The starting design was a small helical binder, a minibinder of 93 residues, set against an NfeD family protein from a Deltaproteobacteria bacterium.

Target sequence: MLLWVVKDAVLFPFVWRAYDRSQERSMQKMIGKKGVAKERLDPSGYIQVHGELWKAELMEGAPPVEEGEPVRVEGIRGRVLLVRGESKID

Starting binder: SPLFMATLPLLKRVSYQAYLVHRELRRVKRAGPSPEARRRIRELRRMLRALERQAEPLYVAAQDMVRAMEDPEEKEAGRKELTGLMAIVIAPQ

Co-folded model of the target and the binder:
């Protein structure tokens, strides 16, 4: 029981490091894809792309995005998608 | 893998905890505005932010495990389950 708790606390940093490399390769394919903000982004929150939730952050200088508004993935930083609101001409 | 066997149950637990906090949040909001209600709402929102921080690494790790599956039907089922669990954590307040 004690080993279980210590294992979880100690292993997370090492798991995170190995996982980070694998995730970066998958996330490169996300660049250019469209999504929908699931929270107000000012500057960060979750978006939905192809039925999955992804942590996202606004590109530097991008205006805030309201929940439900479309976004485009323009880059990545670590495990965070860098996004910009996709203009509606409204 | 041992990490997968530990990850999914933990994420389910966090998601269930978030569901309970959202349920309490809805109950407090229905009771109407008051200084006590505003304080309680702020407290519950802090709990949800903490649960989100706890859920994020679990969700990300579980996504990778699902993506590594070979069977397309298992992948899709896993993707839907993980999205549902995380959606509860990040639900609008």
């Amino acid at each position: 029981m004690l080993l279980w708790v210590v294992k979880d606390a100690v292993l997370f940093p090492f798991v995170w490091r190995a996982y980070d490399r694998s995730q970066e390769r998958s996330m490169q394919k996300m660049i250019g894809k469209k999504g929908v903000a699931k929270e107000r982004l000012d500057p960060s929150g979750y978006i939905q792309v192809h039925g999955e939730l992804w942590k996202a952050e606004l590109m530097e200088g991008a205006p805030p995005v309201e929940e439900g508004e479309p976004v485009r993935v323009e880059g990545i930083r670590g495990r965070v998608l860098l996004v910009r609101g996709e203009s509606k001409i409204d | 893998s041992p990490l997968f066997m530990a990850t999914l149950p933990l994420l389910k637990r966090v998601s269930y905890q978030a569901y309970l906090v959202h349920r309490e949040l809805r109950r407090v909001k229905r009771a109407g505005p008051s200084p006590e209600a505003r304080r309680r709402i702020r407290e519950l929102r802090r709990m949800l932010r903490a649960l989100e921080r706890q859920a994020e690494p679990l969700y990300v790790a579980a996504q990778d495990m699902v993506r590594a599956m070979e069977d397309p039907e298992e992948k899709e089922a896993g993707r839907k389950e993980l999205t549902g669990l995380m959606a509860i954590v990040i639900a609008p307040q």

The binder's second and third helices lay against the target's strand residues Y46, E52, L53 and K55 and the nearby loops. Additional contacts reached the target's F12, V15, W16 and Q23. All structures and effects on binding described here were computed, and none was tested in an experiment.

Each mutant carried one swap in the binder and was compared with the best design so far.

## Mutant 1: R67T

The binder's R67, in helix 2, formed a hydrogen bond with target Q23 and a salt bridge with target E52. Swapping it for threonine was predicted to leave binding about the same. T67 made no steady contact, which suggested that arginine's polar interactions had brought little net benefit. Arginine stayed.

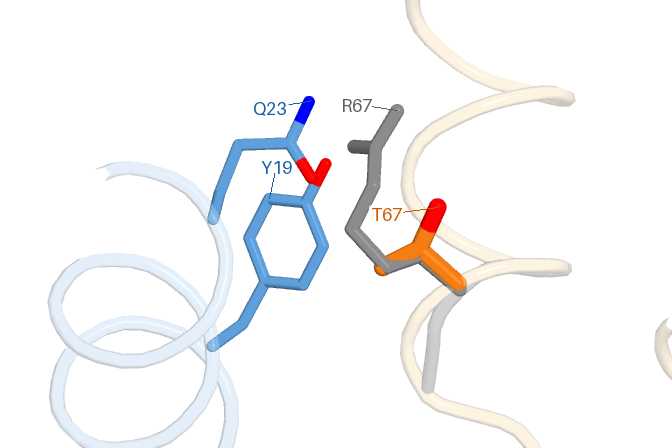
R67T near target Y19 and Q23, with the old side chain gray, the new one orange and target residues blue. Dashes in these pictures mark polar contacts in a single prediction; the text follows the consensus of the predictions, so the two can differ.

## Mutant 2: P57F

In helix 2, the binder's P57 rested against target W16. Phenylalanine here was expected to reduce affinity sharply, and the mutant had no reliable placement on the target. The large ring may not have fitted, or removing proline may have changed the helix's shape. The swap was dropped.

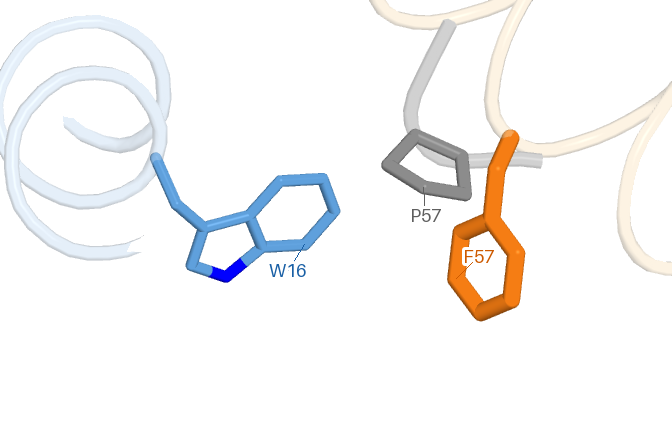
P57F beside target W16, with the mutant laid onto the earlier pose.

## Mutant 3: M86K

The binder's M86, in helix 3, packed against target Y46 and L53. The predicted effect of lysine was strongly negative, with no trustworthy pose. Lysine resembles methionine in length but ends in a charge, which would probably be costly to bury against these hydrophobic side chains. Methionine was retained.

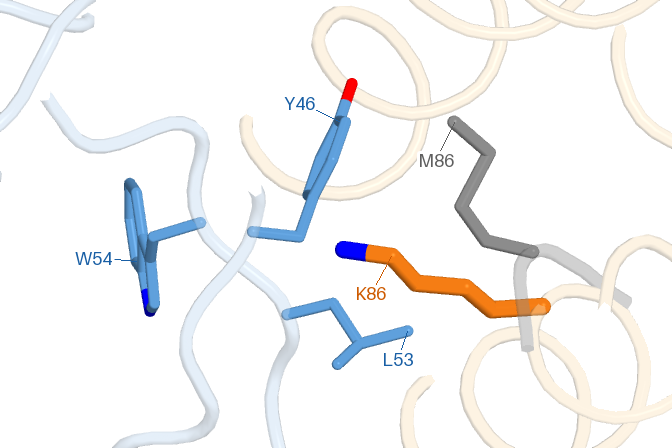
M86K near target Y46, L53 and W54, with the mutant laid onto the earlier pose.

## Mutant 4: Q63L

Q63, in the binder's second helix, only grazed target E52, L53 and W54. Leucine was predicted to weaken binding, and the complex could not be modeled with confidence. Such light contacts did not explain the loss, although a polar amide may have suited the site better than a branched hydrocarbon. Glutamine remained.

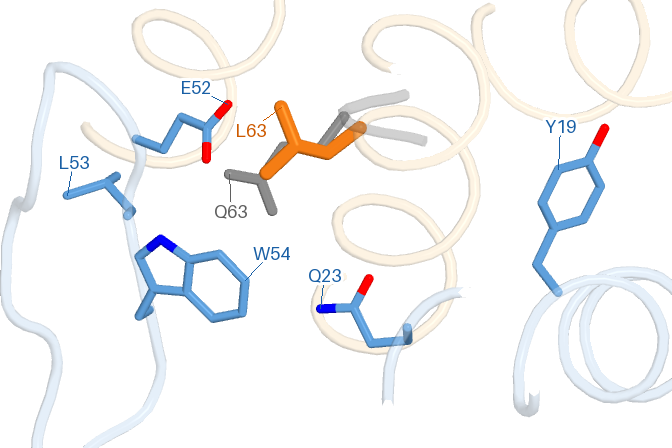
Q63L among target Y19, Q23, E52, L53 and W54.

## Mutant 5: I90W

The binder's I90, in helix 3, shared target Y46 and L53 with its neighbor M86. With tryptophan, expected affinity fell steeply and no convincing pose emerged. Both side chains are hydrophobic, so the likely problem was the size and shape of the indole ring. The swap was discarded.

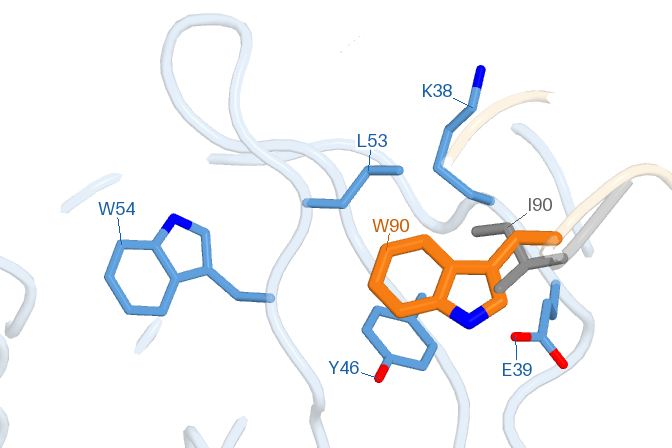
I90W near target K38, E39, Y46, L53 and W54, with the mutant laid onto the earlier pose.

## Mutant 6: Y59F

Y59, in the binder's second helix, packed against target L53 and hydrogen-bonded to its backbone. The predicted effect of phenylalanine was negative, and the pose became uncertain. Because this swap kept the ring and removed only the hydroxyl, the backbone hydrogen bond was probably what had mattered. Tyrosine was kept.

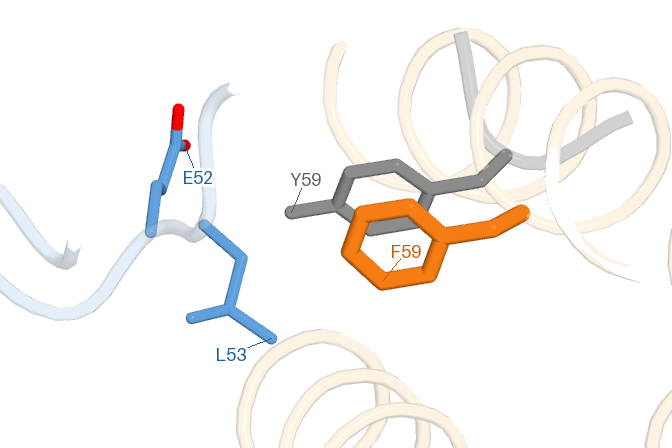
Y59F beside target E52 and L53.

## Mutant 7: P92E

The binder's P92, in the loop at the chain's end, touched target E67. Glutamate was expected to make little difference to affinity. E92 packed against target E39 and hydrogen-bonded to the backbone of target R40, but its charge lay close to the target's acidic E39 and E67. Gain and repulsion may have canceled, and proline stayed.

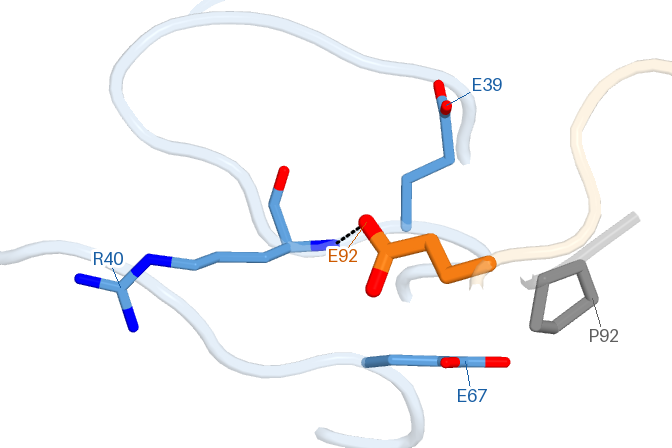
P92E near target E39, R40 and E67.

## Mutant 8: T83N

In helix 3, the binder's T83 hydrogen-bonded to the backbone of target G51 and leaned on target L53. Asparagine was predicted to weaken binding and gave no dependable pose. It can also form hydrogen bonds, but it has a different reach and lacks threonine's methyl group, so it may have been unable to fill both roles. Threonine remained.

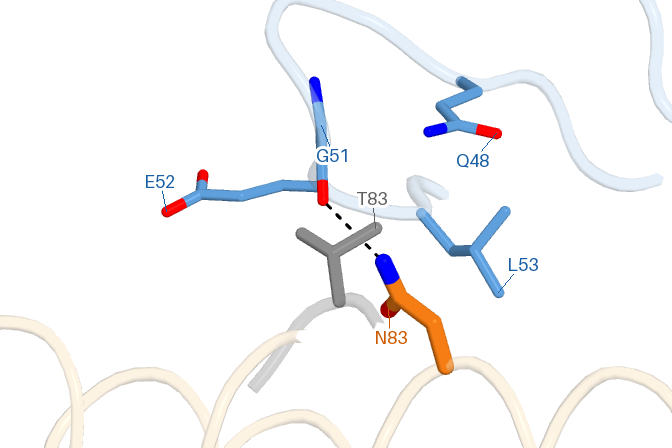
T83N near target Q48, G51, E52 and L53.

## Mutant 9: R67H

The binder's R67, still paired with target Q23 and E52, was next swapped for histidine. This was predicted to strengthen binding greatly. H67 hydrogen-bonded to target E52 and packed against both that residue and target W54. Elsewhere, binder Q63 gained a hydrogen bond to target E52, and binder I90 gained contact with target E39.

A compact polar ring plausibly offered hydrogen bonding and aromatic packing together, which neither arginine nor threonine had achieved here. The mutant became the best design so far.

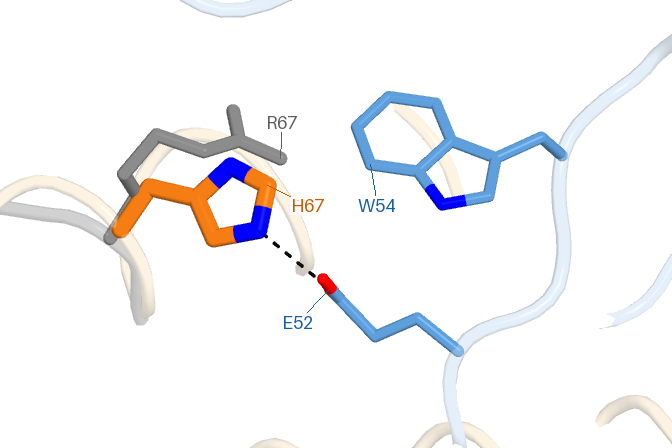
R67H beside target E52 and W54.

## Mutant 10: A61R

The binder's A61, in helix 2, had no steady contact with the target. The predicted effect of arginine was neutral. R61 found no lasting partner either, and although binder H67 picked up a hydrogen bond to target Q23, this brought no evident benefit. The swap was not carried forward.

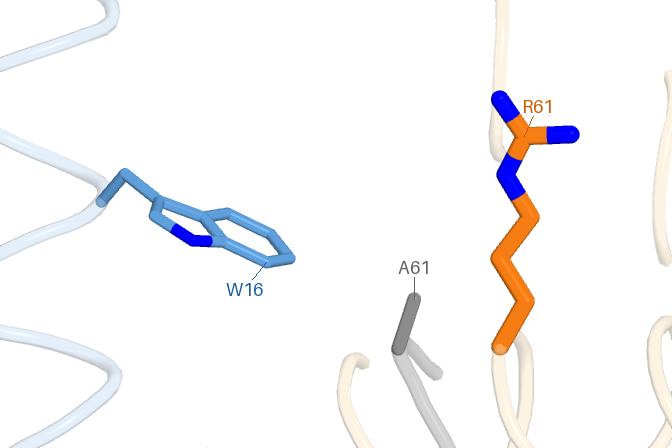
A61R near target W16.

## Mutant 11: E56I

In helix 2, the binder's E56 formed a salt bridge with target K55 and both packed against and hydrogen-bonded to target Y46. Isoleucine was expected to reduce affinity greatly.

The binder shifted, leaving I56 against target R79. Binder Q63 lost its hydrogen bond to target E52, and binder D64 lost a salt bridge with target R79. New contacts, from binder E52 to target Y46 and binder V60 to target Q23, did not compensate. The carboxylate at position 56 had probably held the helix in register, and it was retained.

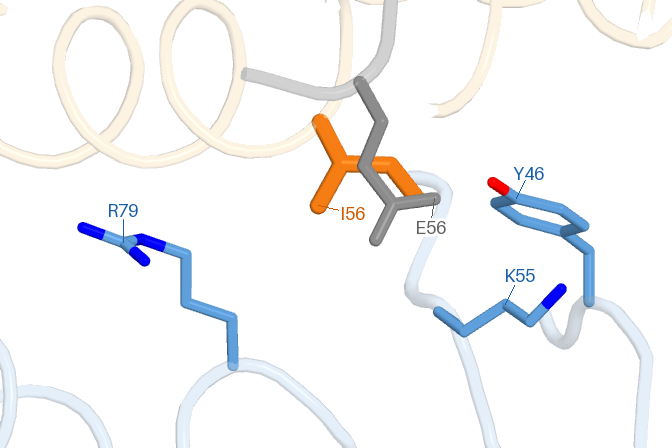
E56I with target Y46, K55 and R79.

## Mutant 12: E52K

The binder's own E52, in helix 2, sat close to the like charge of target E39. Reversing that charge with lysine was predicted to strengthen binding. K52 formed a salt bridge with target E39 and packed against target Y46, so the gain probably came from turning repulsion into attraction. R67H/E52K became the best design so far.

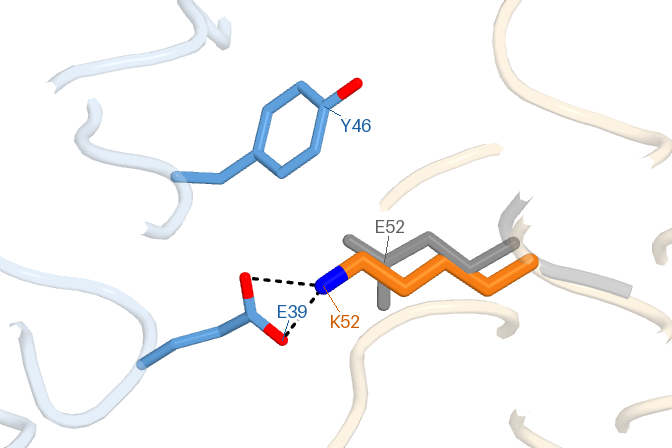
E52K beside target E39 and Y46.

## Mutant 13: R13Q

The binder's R13, in helix 1, had no lasting contact with the target. Glutamine left the expected affinity essentially unchanged. Q13 also had no partner, so the lost charge probably played little part in binding. Arginine stayed.

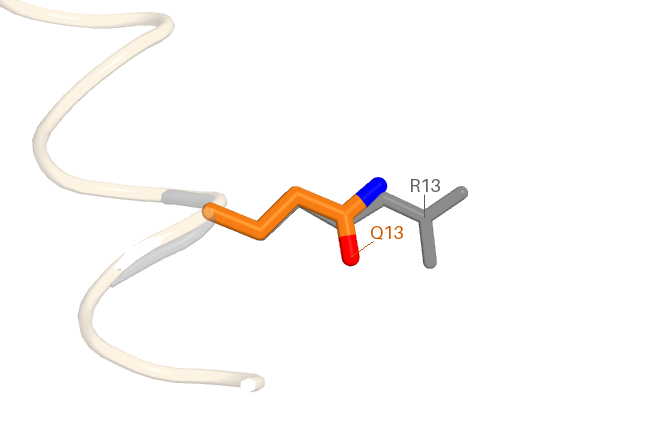
R13Q, with no target residue close enough to draw.

## Mutant 14: E74A

E74, in the binder's third helix, did not steadily touch the target. Alanine was predicted neither to strengthen nor to weaken binding appreciably. A74 was likewise off the interface, which probably explained the tolerance. The swap was not adopted.

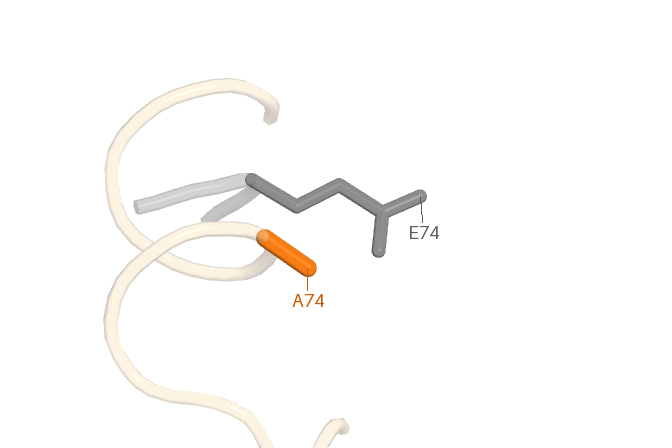
E74A, with no target residue nearby.

## Mutant 15: Y16G

In helix 1, the binder's Y16 had no stable partner on the target. The predicted effect of glycine was negligible, and G16 made no steady contact. Glycine generally destabilizes helices, but no cost to binding appeared in this model. Tyrosine remained.

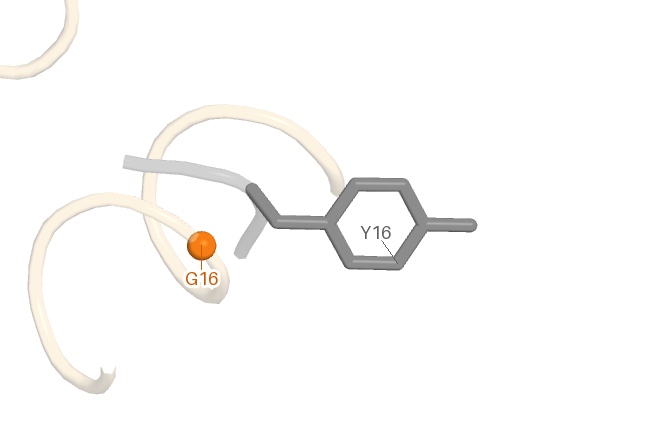
Y16G, with no target residue in range.

## Mutant 16: R23Q

The binder's R23, also in helix 1, made no persistent contact with the target. With glutamine, affinity was expected to hold level. The new side chain also had no partner, so charge here seemed unimportant to the interface. The swap was set aside.

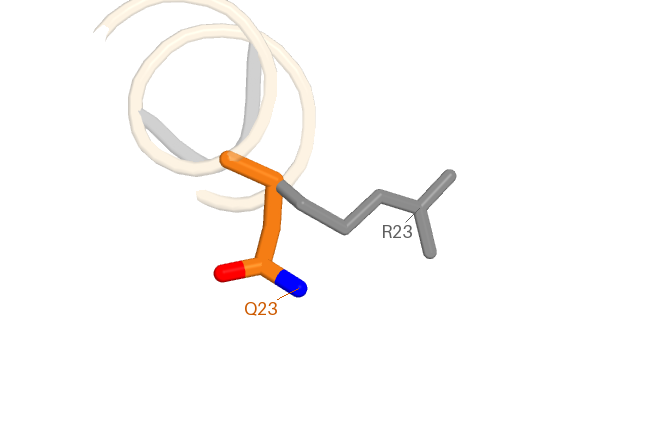
R23Q, with no target residue near enough to show.

## Mutant 17: Q63L

This swap returned in a different setting. The binder's Q63 now hydrogen-bonded to target E52 and the backbone of target L53, and packed against target E52 and W54. Leucine was again predicted to weaken binding.

L63 kept only the contact with target W54. Binder R79 gained a salt bridge with target E52 but lost its hold on target G51. Leucine's side chain cannot form hydrogen bonds, and its losses in both settings suggested a need for the amide. Glutamine was kept.

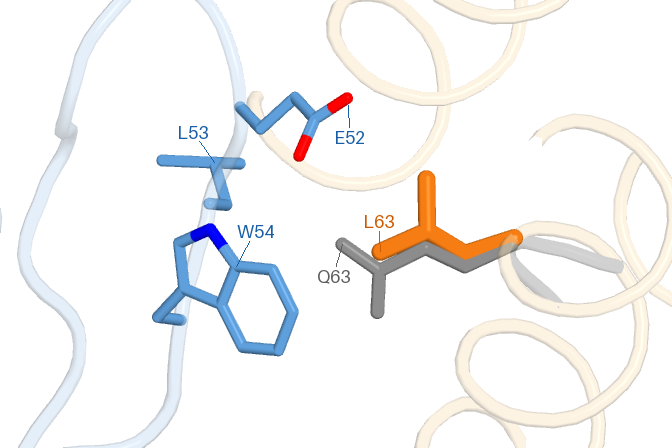
Q63L beside target E52, L53 and W54.

## Mutant 18: R30A

The binder's R30, in helix 1, had no regular contact with the target. For alanine, the predicted effect was neutral. A30 made no steady contact either, consistent with this position lying outside the interface. Arginine stayed.

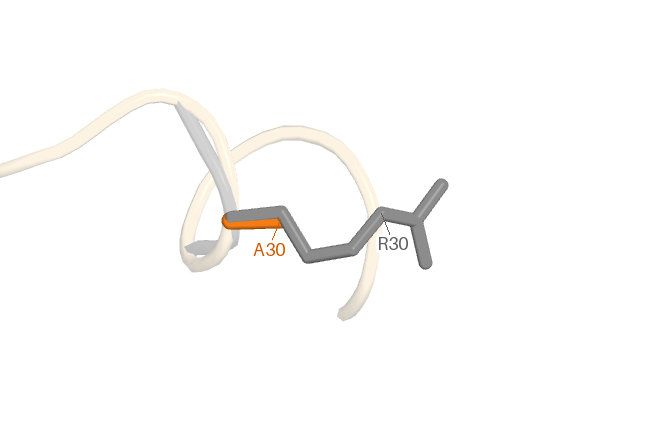
R30A, with no target residue close by.

## Mutant 19: R79K

The binder's R79, in helix 3, hydrogen-bonded to the backbone of target G51 and packed against target G51 and E52. Lysine was expected to give about the same affinity. K79 touched only target E52, and binder Q63 stopped packing against that residue. The lost contacts apparently mattered little, but with no gain the swap was not kept.

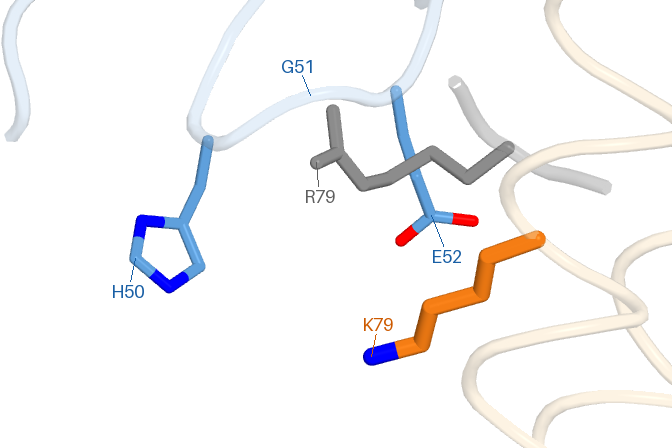
R79K near target H50, G51 and E52.

## The resulting design and its interface

The best design overall was R67H/E52K. It was predicted to bind far more strongly than the starting design, and its interface was modeled with confidence.

Final binder: SPLFMATLPLLKRVSYQAYLVHRELRRVKRAGPSPEARRRIRELRRMLRALKRQAEPLYVAAQDMVHAMEDPEEKEAGRKELTGLMAIVIAPQ

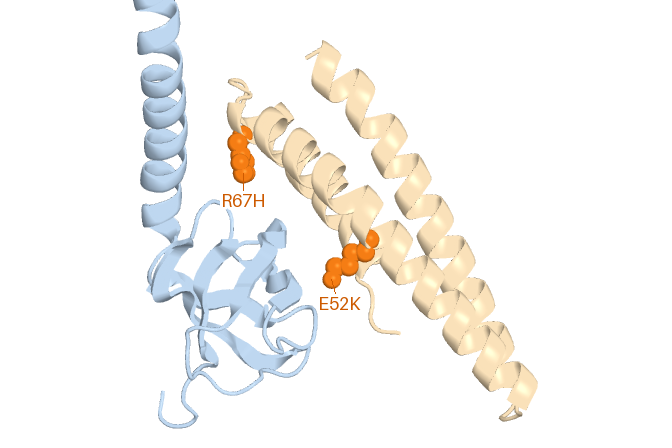
The whole final complex, with the target pale blue, the binder pale orange and the side chains at positions 52 and 67 of the binder as orange spheres.

The predictions favored a hydrophobic center, with binder M86 and I90 covering target Y46 and L53. Around it they favored well-placed polar groups: the binder's Y59 hydroxyl and Q63 amide at the backbone of target L53, its T83 hydroxyl at the backbone of target G51, and its H67 ring against target E52 and W54. They also favored complementary charges, with binder K52 facing target E39 and binder E56 facing target K55. Binder D64 paired with target R79, though it was never swapped.

On the binder, the predictions argued against a positive charge at 86, bulky rings at 57 and 90, an acid at 52, asparagine at 83, and removal of the polar groups at 56, 59 and 63. Swaps away from the interface offered no predicted gain. The models preferred side chains that matched this surface in size, charge and hydrogen-bonding geometry.